The target is a DUF3303 domain-containing protein from a Marinimicrobia bacterium. Its site is a mostly helical surface bordered by strands, mixing hydrophobic and charged side chains.

Target: MLFHITHTHSYQTCHGHDEAKKAKMVQAMESVDELGIKLIGMYVDPPGHKFYILMEADTMEQIVGFFDPLLELGDADVHPVMDFQAALAVLKKH

Starting antibody Fv: VH: EVQLVESGGGLVQPGRSLRLSCTASGFYLGQYWMDWVRQAPGKGLEWVAEIRNKANNYHTEYAESVKGRFTISRDDSKSIVYLQMNSLRTEDTALYYCTRMLVIVFFDYYVKIMNVWGKGTTVTVSS VL: DIQMTQSPSSVSASVGDRVTITCRASQSISDNLNWYQQKPGKAPKLLIYKTKYLRSGVPSRFSGSGSGTDFTLTISSLQPEDFASYFCQQYNSDPYTFGGGTKVEME

Computed backbone of the complex, before any changes:
Amino acid sequence: MLFHITHTHSYQTCHGHDEAKKAKMVQAMESVDELGIKLIGMYVDPPGHKFYILMEADTMEQIVGFFDPLLELGDADVHPVMDFQAALAVLKKH
Amino acid sequence: EVQLVESGGGLVQPGRSLRLSCTASGFYLGQYWMDWVRQAPGKGLEWVAEIRNKANNYHTEYAESVKGRFTISRDDSKSIVYLQMNSLRTEDTALYYCTRMLVIVFFDYYVKIMNVWGKGTTVTVSS
Amino acid sequence: DIQMTQSPSSVSASVGDRVTITCRASQSISDNLNWYQQKPGKAPKLLIYKTKYLRSGVPSRFSGSGSGTDFTLTISSLQPEDFASYFCQQYNSDPYTFGGGTKVEME
């Protein structure tokens, strides 16, 4: 199942914890294998204080595990999404 | 399960060629930089080559000892990394590991980690 | 190329001993140094990245310190599973280079 995620970090957390933030990012990125997550893409909008993440996972528990080290740095908006062609195939049957 | 499986090793004569393959499973290869590291019998580790991801234009780097003789390449659609080894020498005799790199670069902050390793494939260059 | 001089090349130790392994770079590498463990017949695996950060699942008896040119891996109380070879590796500049390794073996 595909998930599109926007992680928005607060203005105050961007400045005060650069080294700690970087270490938590490494921890999250390292966790994908153990959690069974397949990372498809990760993109940053530095002026907007956002990460845009596309990943493949089976459960919300896997996604919560990925964001656990990042929770104090901001919020994650999680949206299940479909491949466009896969969505067209489902709509065709209805 | 994340896995790297090397193949294509063998016994060859000096001056001959060999092509190693590294098949990735359990992750999307296209997000990662990929490296080859070798270990001669009873010796330490030697970095051999690196190929970056598409976002970094598939940039390649080589150890001086193999530059001009070895070529690293990738086919992300097949989840395979290759090492073409030409003009092989006896000093190229080693166990060759394929590795996946985790790379995080923030200005002057660098983390580069070989966080997944295959079991290796043995290359023996002997008369 | 940055040369990594690792010492000692081997150490005989008993379970419970404190083991210290050092790595010296031929020029400053800031803190861009990793430590790998390798058991016989196995691929290396990462223990510590960026001098001092433990990889998830690595026991707290492992620690790393240093900066610039001088770096240390310490095992505070050696366990039976810690008998292995250890390699430092710099990634500050190409080519990445490894230390010669330290074999930790049972006394």

Numbering is sequential along each chain. All structures and binding changes here are computed, not measured.

Initially, heavy-chain CDR-H3 lies along target Lys22, Met25, Val26 and Met29, while CDR-H1 reaches the strand around target Ile40. Heavy-chain Arg100 and light-chain Arg55 form salt bridges with target Asp33 and Glu30, respectively. Each mutant is compared with its parent, the best design so far.

## Heavy-chain Q31R and Y109F

In the prediction, heavy-chain Q31R with Y109F seems to hurt binding. Heavy-chain Arg31 gives up glutamine's packing against target Leu39 and Ile40, while heavy-chain Phe109 trades target Glu19 for Val26. The pose also shifts, and neither replacement can be blamed alone.

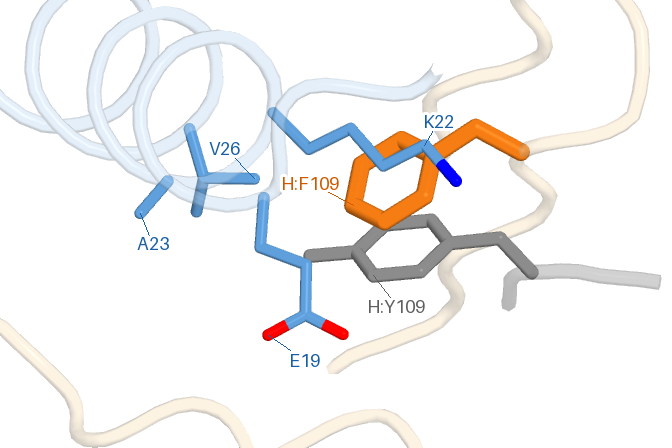
Heavy-chain Y109F beside target Glu19, Lys22, Ala23 and Val26, with the old side chain gray, the new orange and the target blue. These views use one predicted model apiece and draw its polar contacts as dashes; only those that persist from model to model count as bonds in the text.

## Light-chain Y53V

Following light-chain Y53V, the antibody is expected to bind about as tightly as the parent, which is retained. Valine loses tyrosine's hydrogen bond to target Glu19 and only grazes Ala23, suggesting that these contacts contribute little in this background.

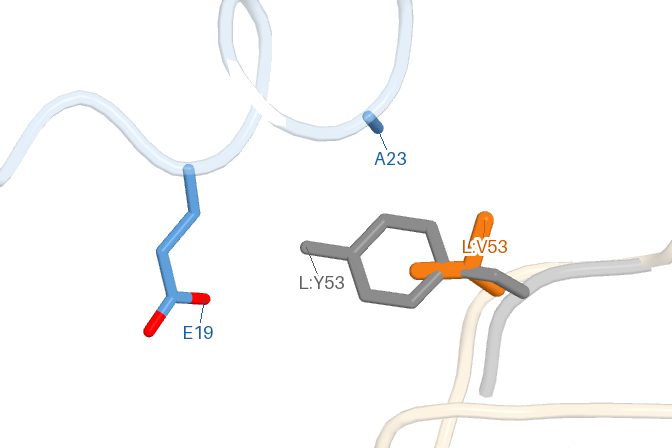
Light-chain Y53V beside target Glu19 and Ala23.

## Heavy-chain F106W and Y109F

Introduced together, heavy-chain F106W and Y109F improve predicted binding, making this the new parent. Where phenylalanine met only target Lys22, the larger indole also reaches His9, Thr13, Met25 and Phe51. Heavy-chain Phe109 adds target Ala23 and Val26, and heavy-chain Phe107 settles against target Cys14 and His15. Broader packing probably explains the pair's gain.

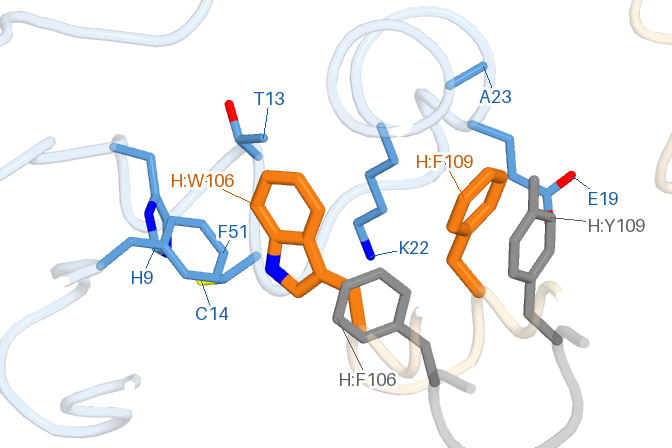
Heavy-chain F106W and Y109F among target His9, Thr13, Glu19, Lys22, Ala23 and Phe51.

## Heavy-chain Q31D and I104F

The heavy-chain Q31D/I104F mutant should, by prediction, bind far less avidly than the parent. The aspartate only skims the target strand. Heavy-chain Phe104 adds target Met29, but heavy-chain Trp106 loses target Thr13 and Met25, so the bulkier ring may displace its neighbor.

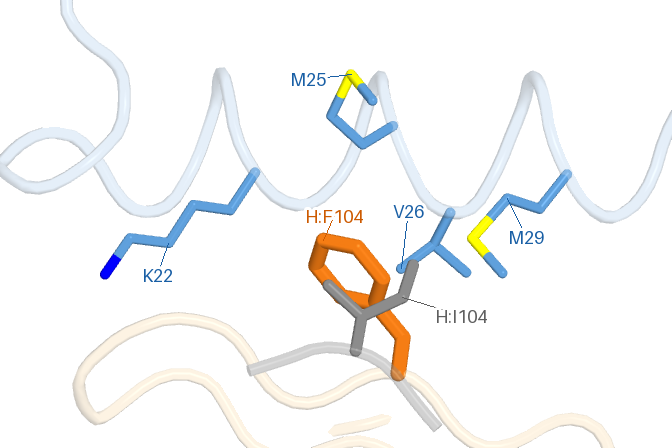
Heavy-chain I104F against target Lys22, Met25, Val26 and Met29.

## Heavy-chain W106Q and D108K

Per the model, heavy-chain W106Q with D108K probably lowers affinity. Glutamine keeps almost none of the indole's packing, and the charge reversal removes the salt bridge from heavy-chain Asp108 to target Lys22. Either loss could be responsible.

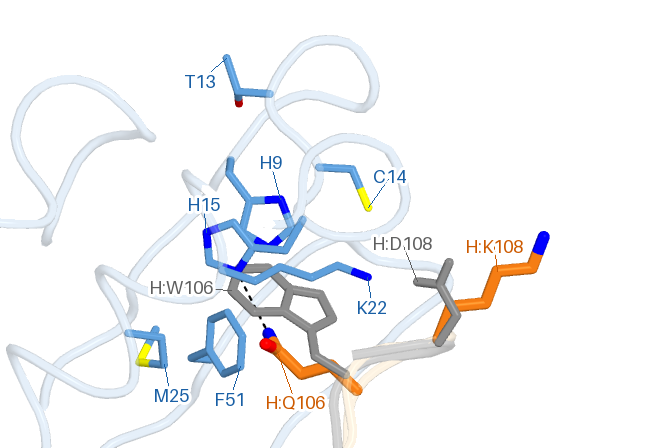
Heavy-chain W106Q and D108K near target His9, Thr13, Lys22, Met25 and Phe51.

## Heavy-chain W106F and light-chain N32D

According to the prediction, the variant with heavy-chain W106F and light-chain N32D binds worse than the parent. Of tryptophan's target partners, the smaller ring retains only Phe51. Light-chain position 32 makes no stable contact either way, so I suspect the missing indole, although it is not isolated here.

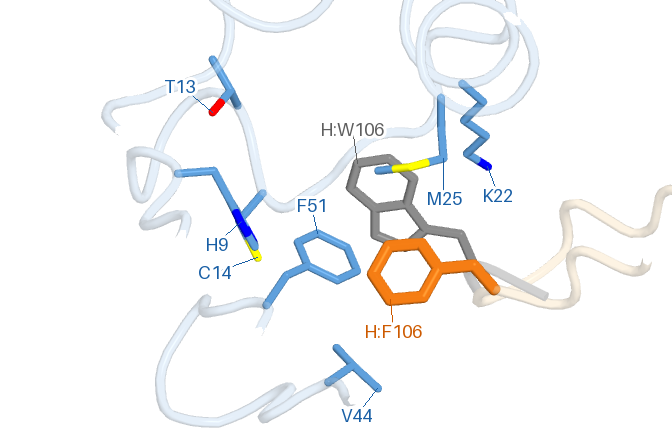
Heavy-chain W106F near target His9, Thr13, Lys22, Met25 and Phe51.

## Heavy-chain R100Y and light-chain Y49G

Heavy-chain R100Y with light-chain Y49G seems to hurt predicted binding severely, and the complex cannot be placed reliably. In the parent, the arginine pairs with target Asp33, while the framework tyrosine covers target Val26 and hydrogen-bonds to the Ala23 backbone. Both may be anchors.

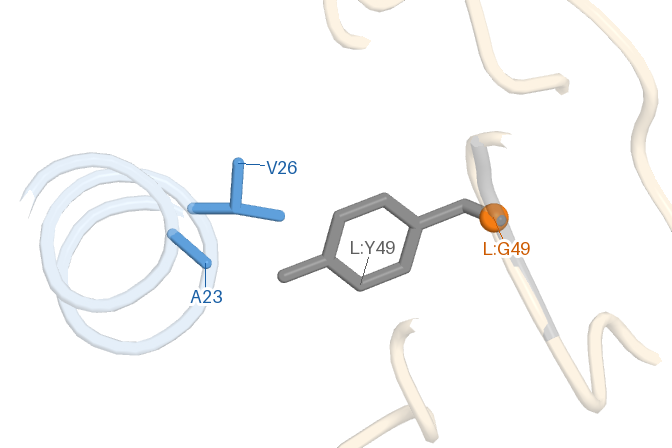
Light-chain Y49G, laid onto the parent's pose, beside target Ala23 and Val26.

## Heavy-chain F27M and light-chain Y49E

Following heavy-chain F27M and light-chain Y49E, the antibody is expected to bind far less tightly. Again no trustworthy pose emerges. Heavy-chain Phe27 only brushes target Lys38 in the parent, so the likelier cause is exchanging tyrosine for a carboxylate beside the target's nonpolar Val26.

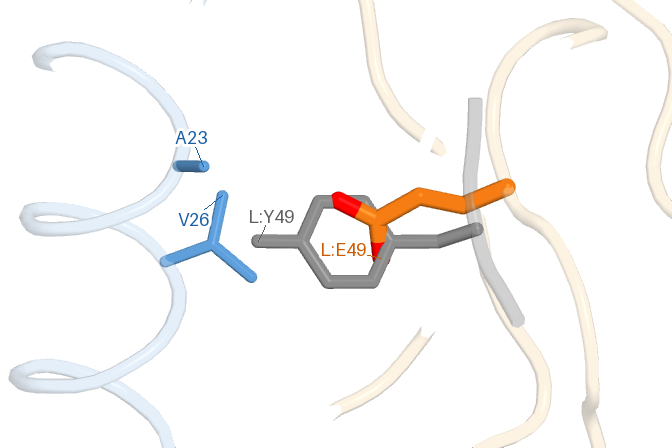
Light-chain Y49E beside target Ala23 and Val26.

## Heavy-chain K112R and N115Q

When introduced, heavy-chain K112R and N115Q have essentially no effect on predicted binding and are not kept. Neither lysine nor arginine steadily engages the target, and glutamine preserves asparagine's hydrogen bond to target Glu30. Some packing by heavy-chain Trp106 and Phe107 disappears without evident cost.

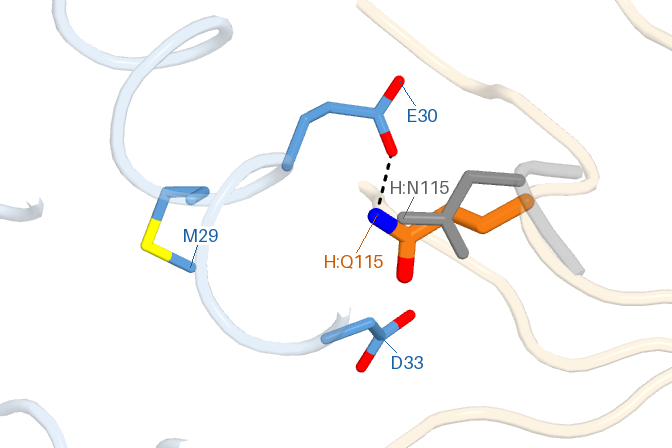
Heavy-chain N115Q near target Met29, Glu30 and Asp33.

## Heavy-chain Q31R and F109Y

The heavy-chain Q31R/F109Y mutant is predicted to bind far less avidly than the parent. Arginine meets target Leu39 instead of Gly41, and the restored tyrosine loses target Ala23 and Val26. Its hydroxyl may suit that nonpolar patch poorly, but Q31R also appears in an earlier weaker mutant and could contribute.

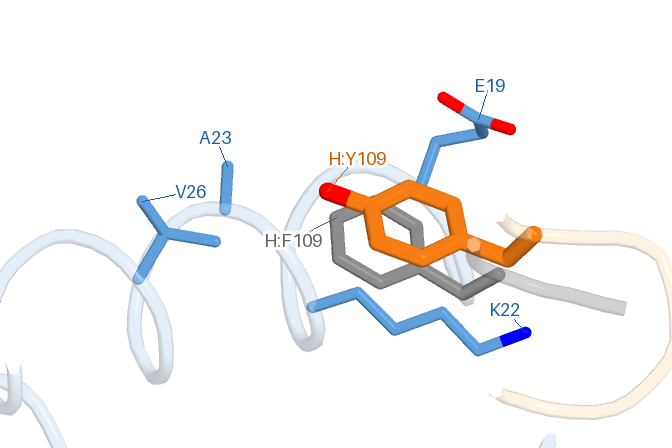
Heavy-chain F109Y beside target Glu19, Lys22, Ala23 and Val26.

## Heavy-chain W106D

Per the model, heavy-chain W106D probably lowers affinity. Aspartate gains a salt bridge to target Lys22 but forfeits the indole's packing, and heavy-chain Phe107 leaves target Cys14 and His15. This lone replacement argues that filling the space is worth more than pairing the charge.

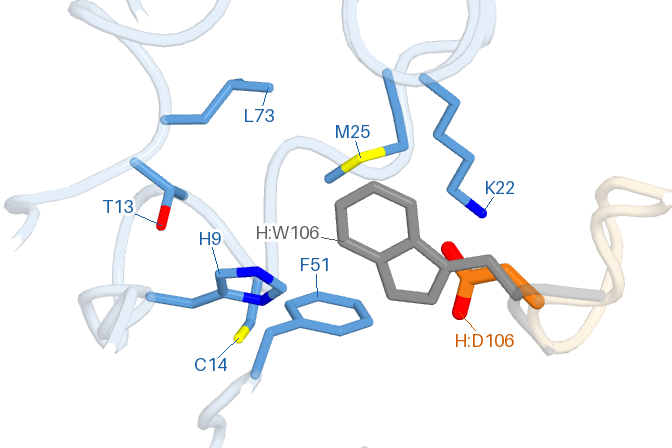
Heavy-chain W106D among target His9, Thr13, Lys22, Met25, Phe51 and Leu73.

## Heavy-chain F109L

According to the prediction, the heavy-chain F109L variant binds worse than the parent. Leucine holds target Lys22 but loses Glu19, Ala23 and Val26. Hydrophobicity alone seems insufficient; the flat ring probably spans the helical turns better.

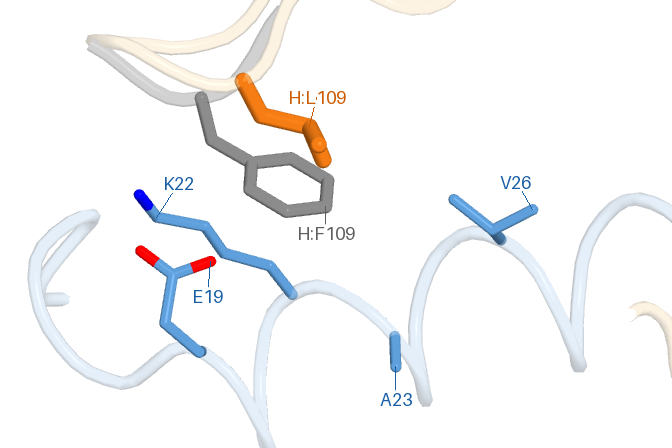
Heavy-chain F109L beside target Glu19, Lys22, Ala23 and Val26.

## Light-chain Y53F

Light-chain Y53F seems to help predicted binding and is carried forward. The ring still rests against target Glu19 and Ala23. Its hydrogen bond to Glu19 is gone, but light-chain Lys50 now forms a salt bridge there, perhaps because the hydroxyl no longer competes. Heavy-chain Trp106 also gains a hydrogen bond to target His9.

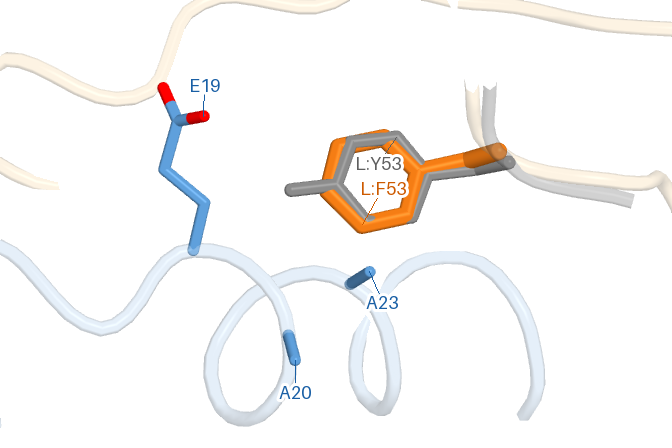
Light-chain Y53F against target Glu19, Ala20 and Ala23.

## Light-chain P95K

Following light-chain P95K, binding is expected to stay about the same, and the parent stands. Neither residue at this CDR-L3 position makes lasting contact with the target, which fits the indifference.

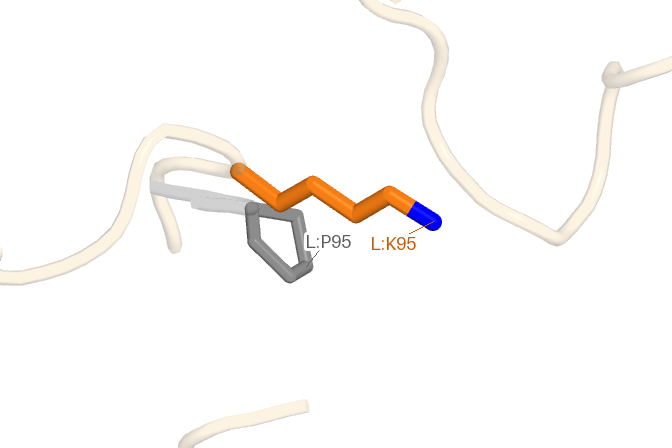
Light-chain P95K, with no target residue close enough to draw.

## Light-chain F53M

When introduced, light-chain F53M greatly impairs predicted binding. Methionine keeps target Glu19 but loses Ala23, and heavy-chain Trp106 loses its hydrogen bonds to target His9 and Lys22. Since valine is tolerated in the starting design, the penalty may reflect this wider disturbance more than a strict need for a ring.

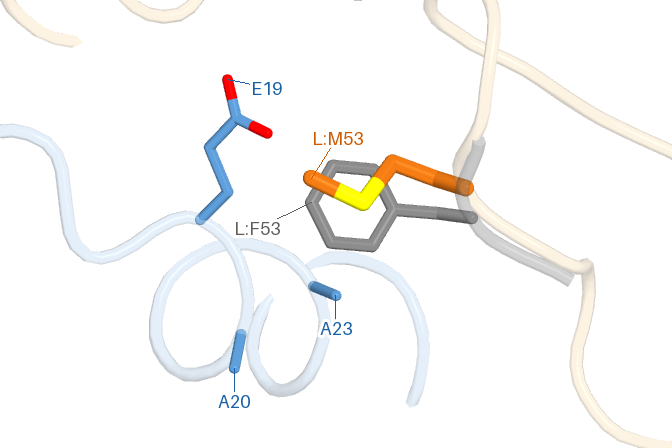
Light-chain F53M beside target Glu19, Ala20 and Ala23.

## Heavy-chain I104R and D108Q

The heavy-chain I104R/D108Q mutant should, as modelled, bind far less avidly than the parent. Arginine brings charge to a hydrophobic patch and loses target Met25 and Val26. Glutamine abandons aspartate's salt bridge to target Lys22 and hydrogen bond to His17. Both changes plausibly loosen CDR-H3.

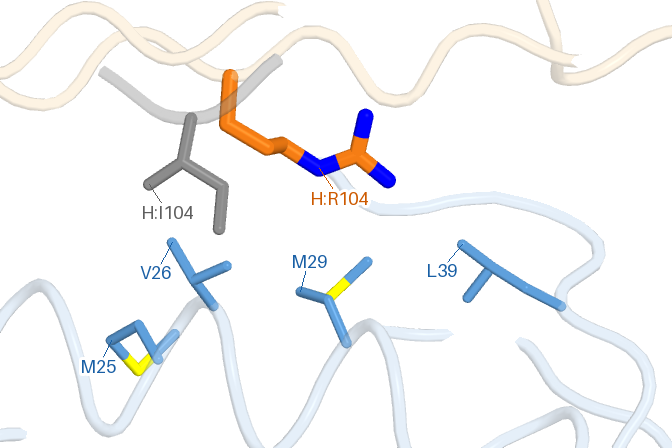
Heavy-chain I104R near target Met25, Val26, Met29 and Leu39.

## Heavy-chain Q31F and K54E

Per the model, heavy-chain Q31F with K54E probably boosts affinity, and both enter the parent. Phenylalanine sacrifices glutamine's hydrogen bond to the target Ile40 backbone but extends packing from Ile40 and Gly41 to Met29, Leu39 and Met42. That may outweigh heavy-chain Tyr28 losing target Lys38 and Glu56. Heavy-chain position 54 has no stable contact, so its share is unknown.

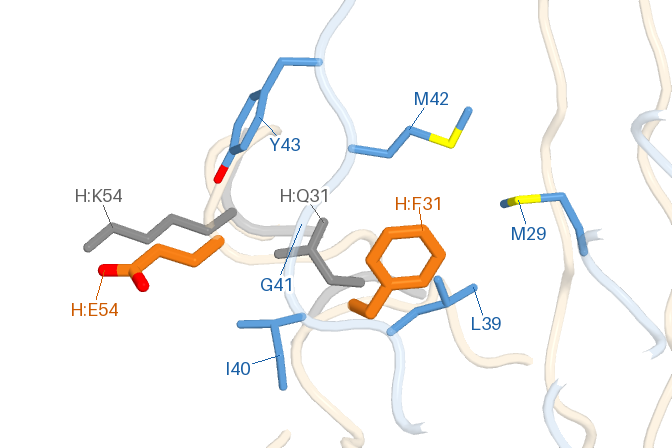
Heavy-chain Q31F and K54E, with target Met29 and Leu39 through Tyr43.

## Heavy-chain R100N and F107L

According to the prediction, the heavy-chain R100N/F107L variant binds far worse than the parent. Asparagine cannot maintain the salt bridge to target Asp33, and leucine loses phenylalanine's hold on target Cys14 and His15. CDR-H3 thus appears to let go at both ends of the site.

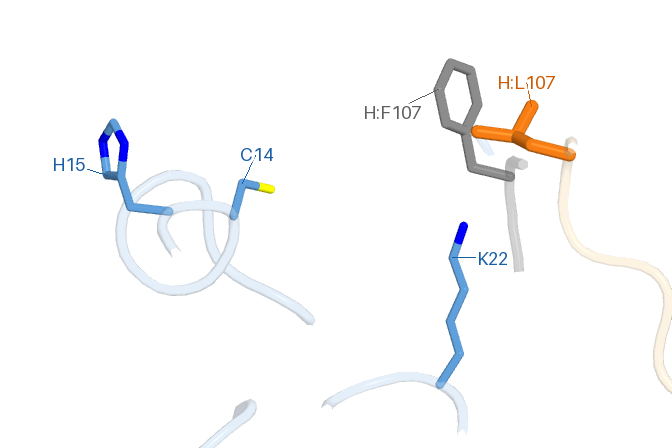
Heavy-chain F107L near target Cys14, His15 and Lys22.

## What the predictions favor

The best design carries heavy-chain Q31F, K54E, F106W and Y109F with light-chain Y53F. It has a confidently modelled interface and is predicted to bind far better than the start.

Final Fv: VH: EVQLVESGGGLVQPGRSLRLSCTASGFYLGFYWMDWVRQAPGKGLEWVAEIRNEANNYHTEYAESVKGRFTISRDDSKSIVYLQMNSLRTEDTALYYCTRMLVIVWFDFYVKIMNVWGKGTTVTVSS VL: DIQMTQSPSSVSASVGDRVTITCRASQSISDNLNWYQQKPGKAPKLLIYKTKFLRSGVPSRFSGSGSGTDFTLTISSLQPEDFASYFCQQYNSDPYTFGGGTKVEME

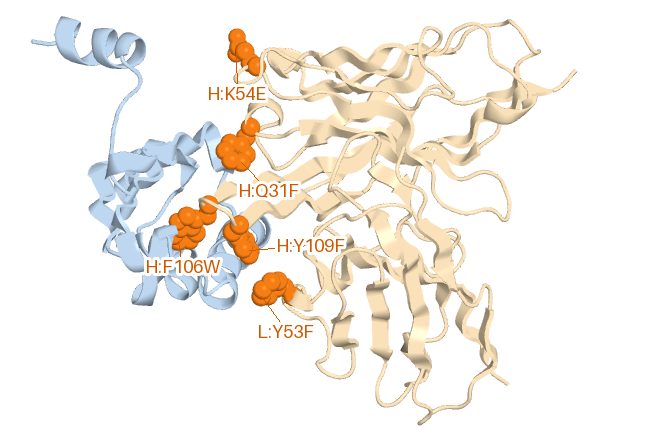
The final complex, target pale blue and antibody pale orange, with side chains that differ from the start as orange spheres.

The predictions favor broad aromatic packing: heavy-chain Trp106 among target His9, Met25 and Phe51, heavy-chain Phe109 and light-chain Phe53 around target Ala23, and probably heavy-chain Phe31 against the strand. Paired replacements also support, less directly, keeping heavy-chain Ile104 and Phe107 and light-chain Tyr49 for packing, along with salt bridges from heavy-chain Arg100 and Asp108 to target Asp33 and Lys22. Either amide at heavy-chain 115 seems to serve target Glu30.

They disfavor smaller side chains at heavy-chain 106 or 109, methionine at light-chain 53, and mutants that put charge at heavy-chain 31, 104 or 106 or light-chain 49. Here, a polar contact seems a poor trade for extensive packing.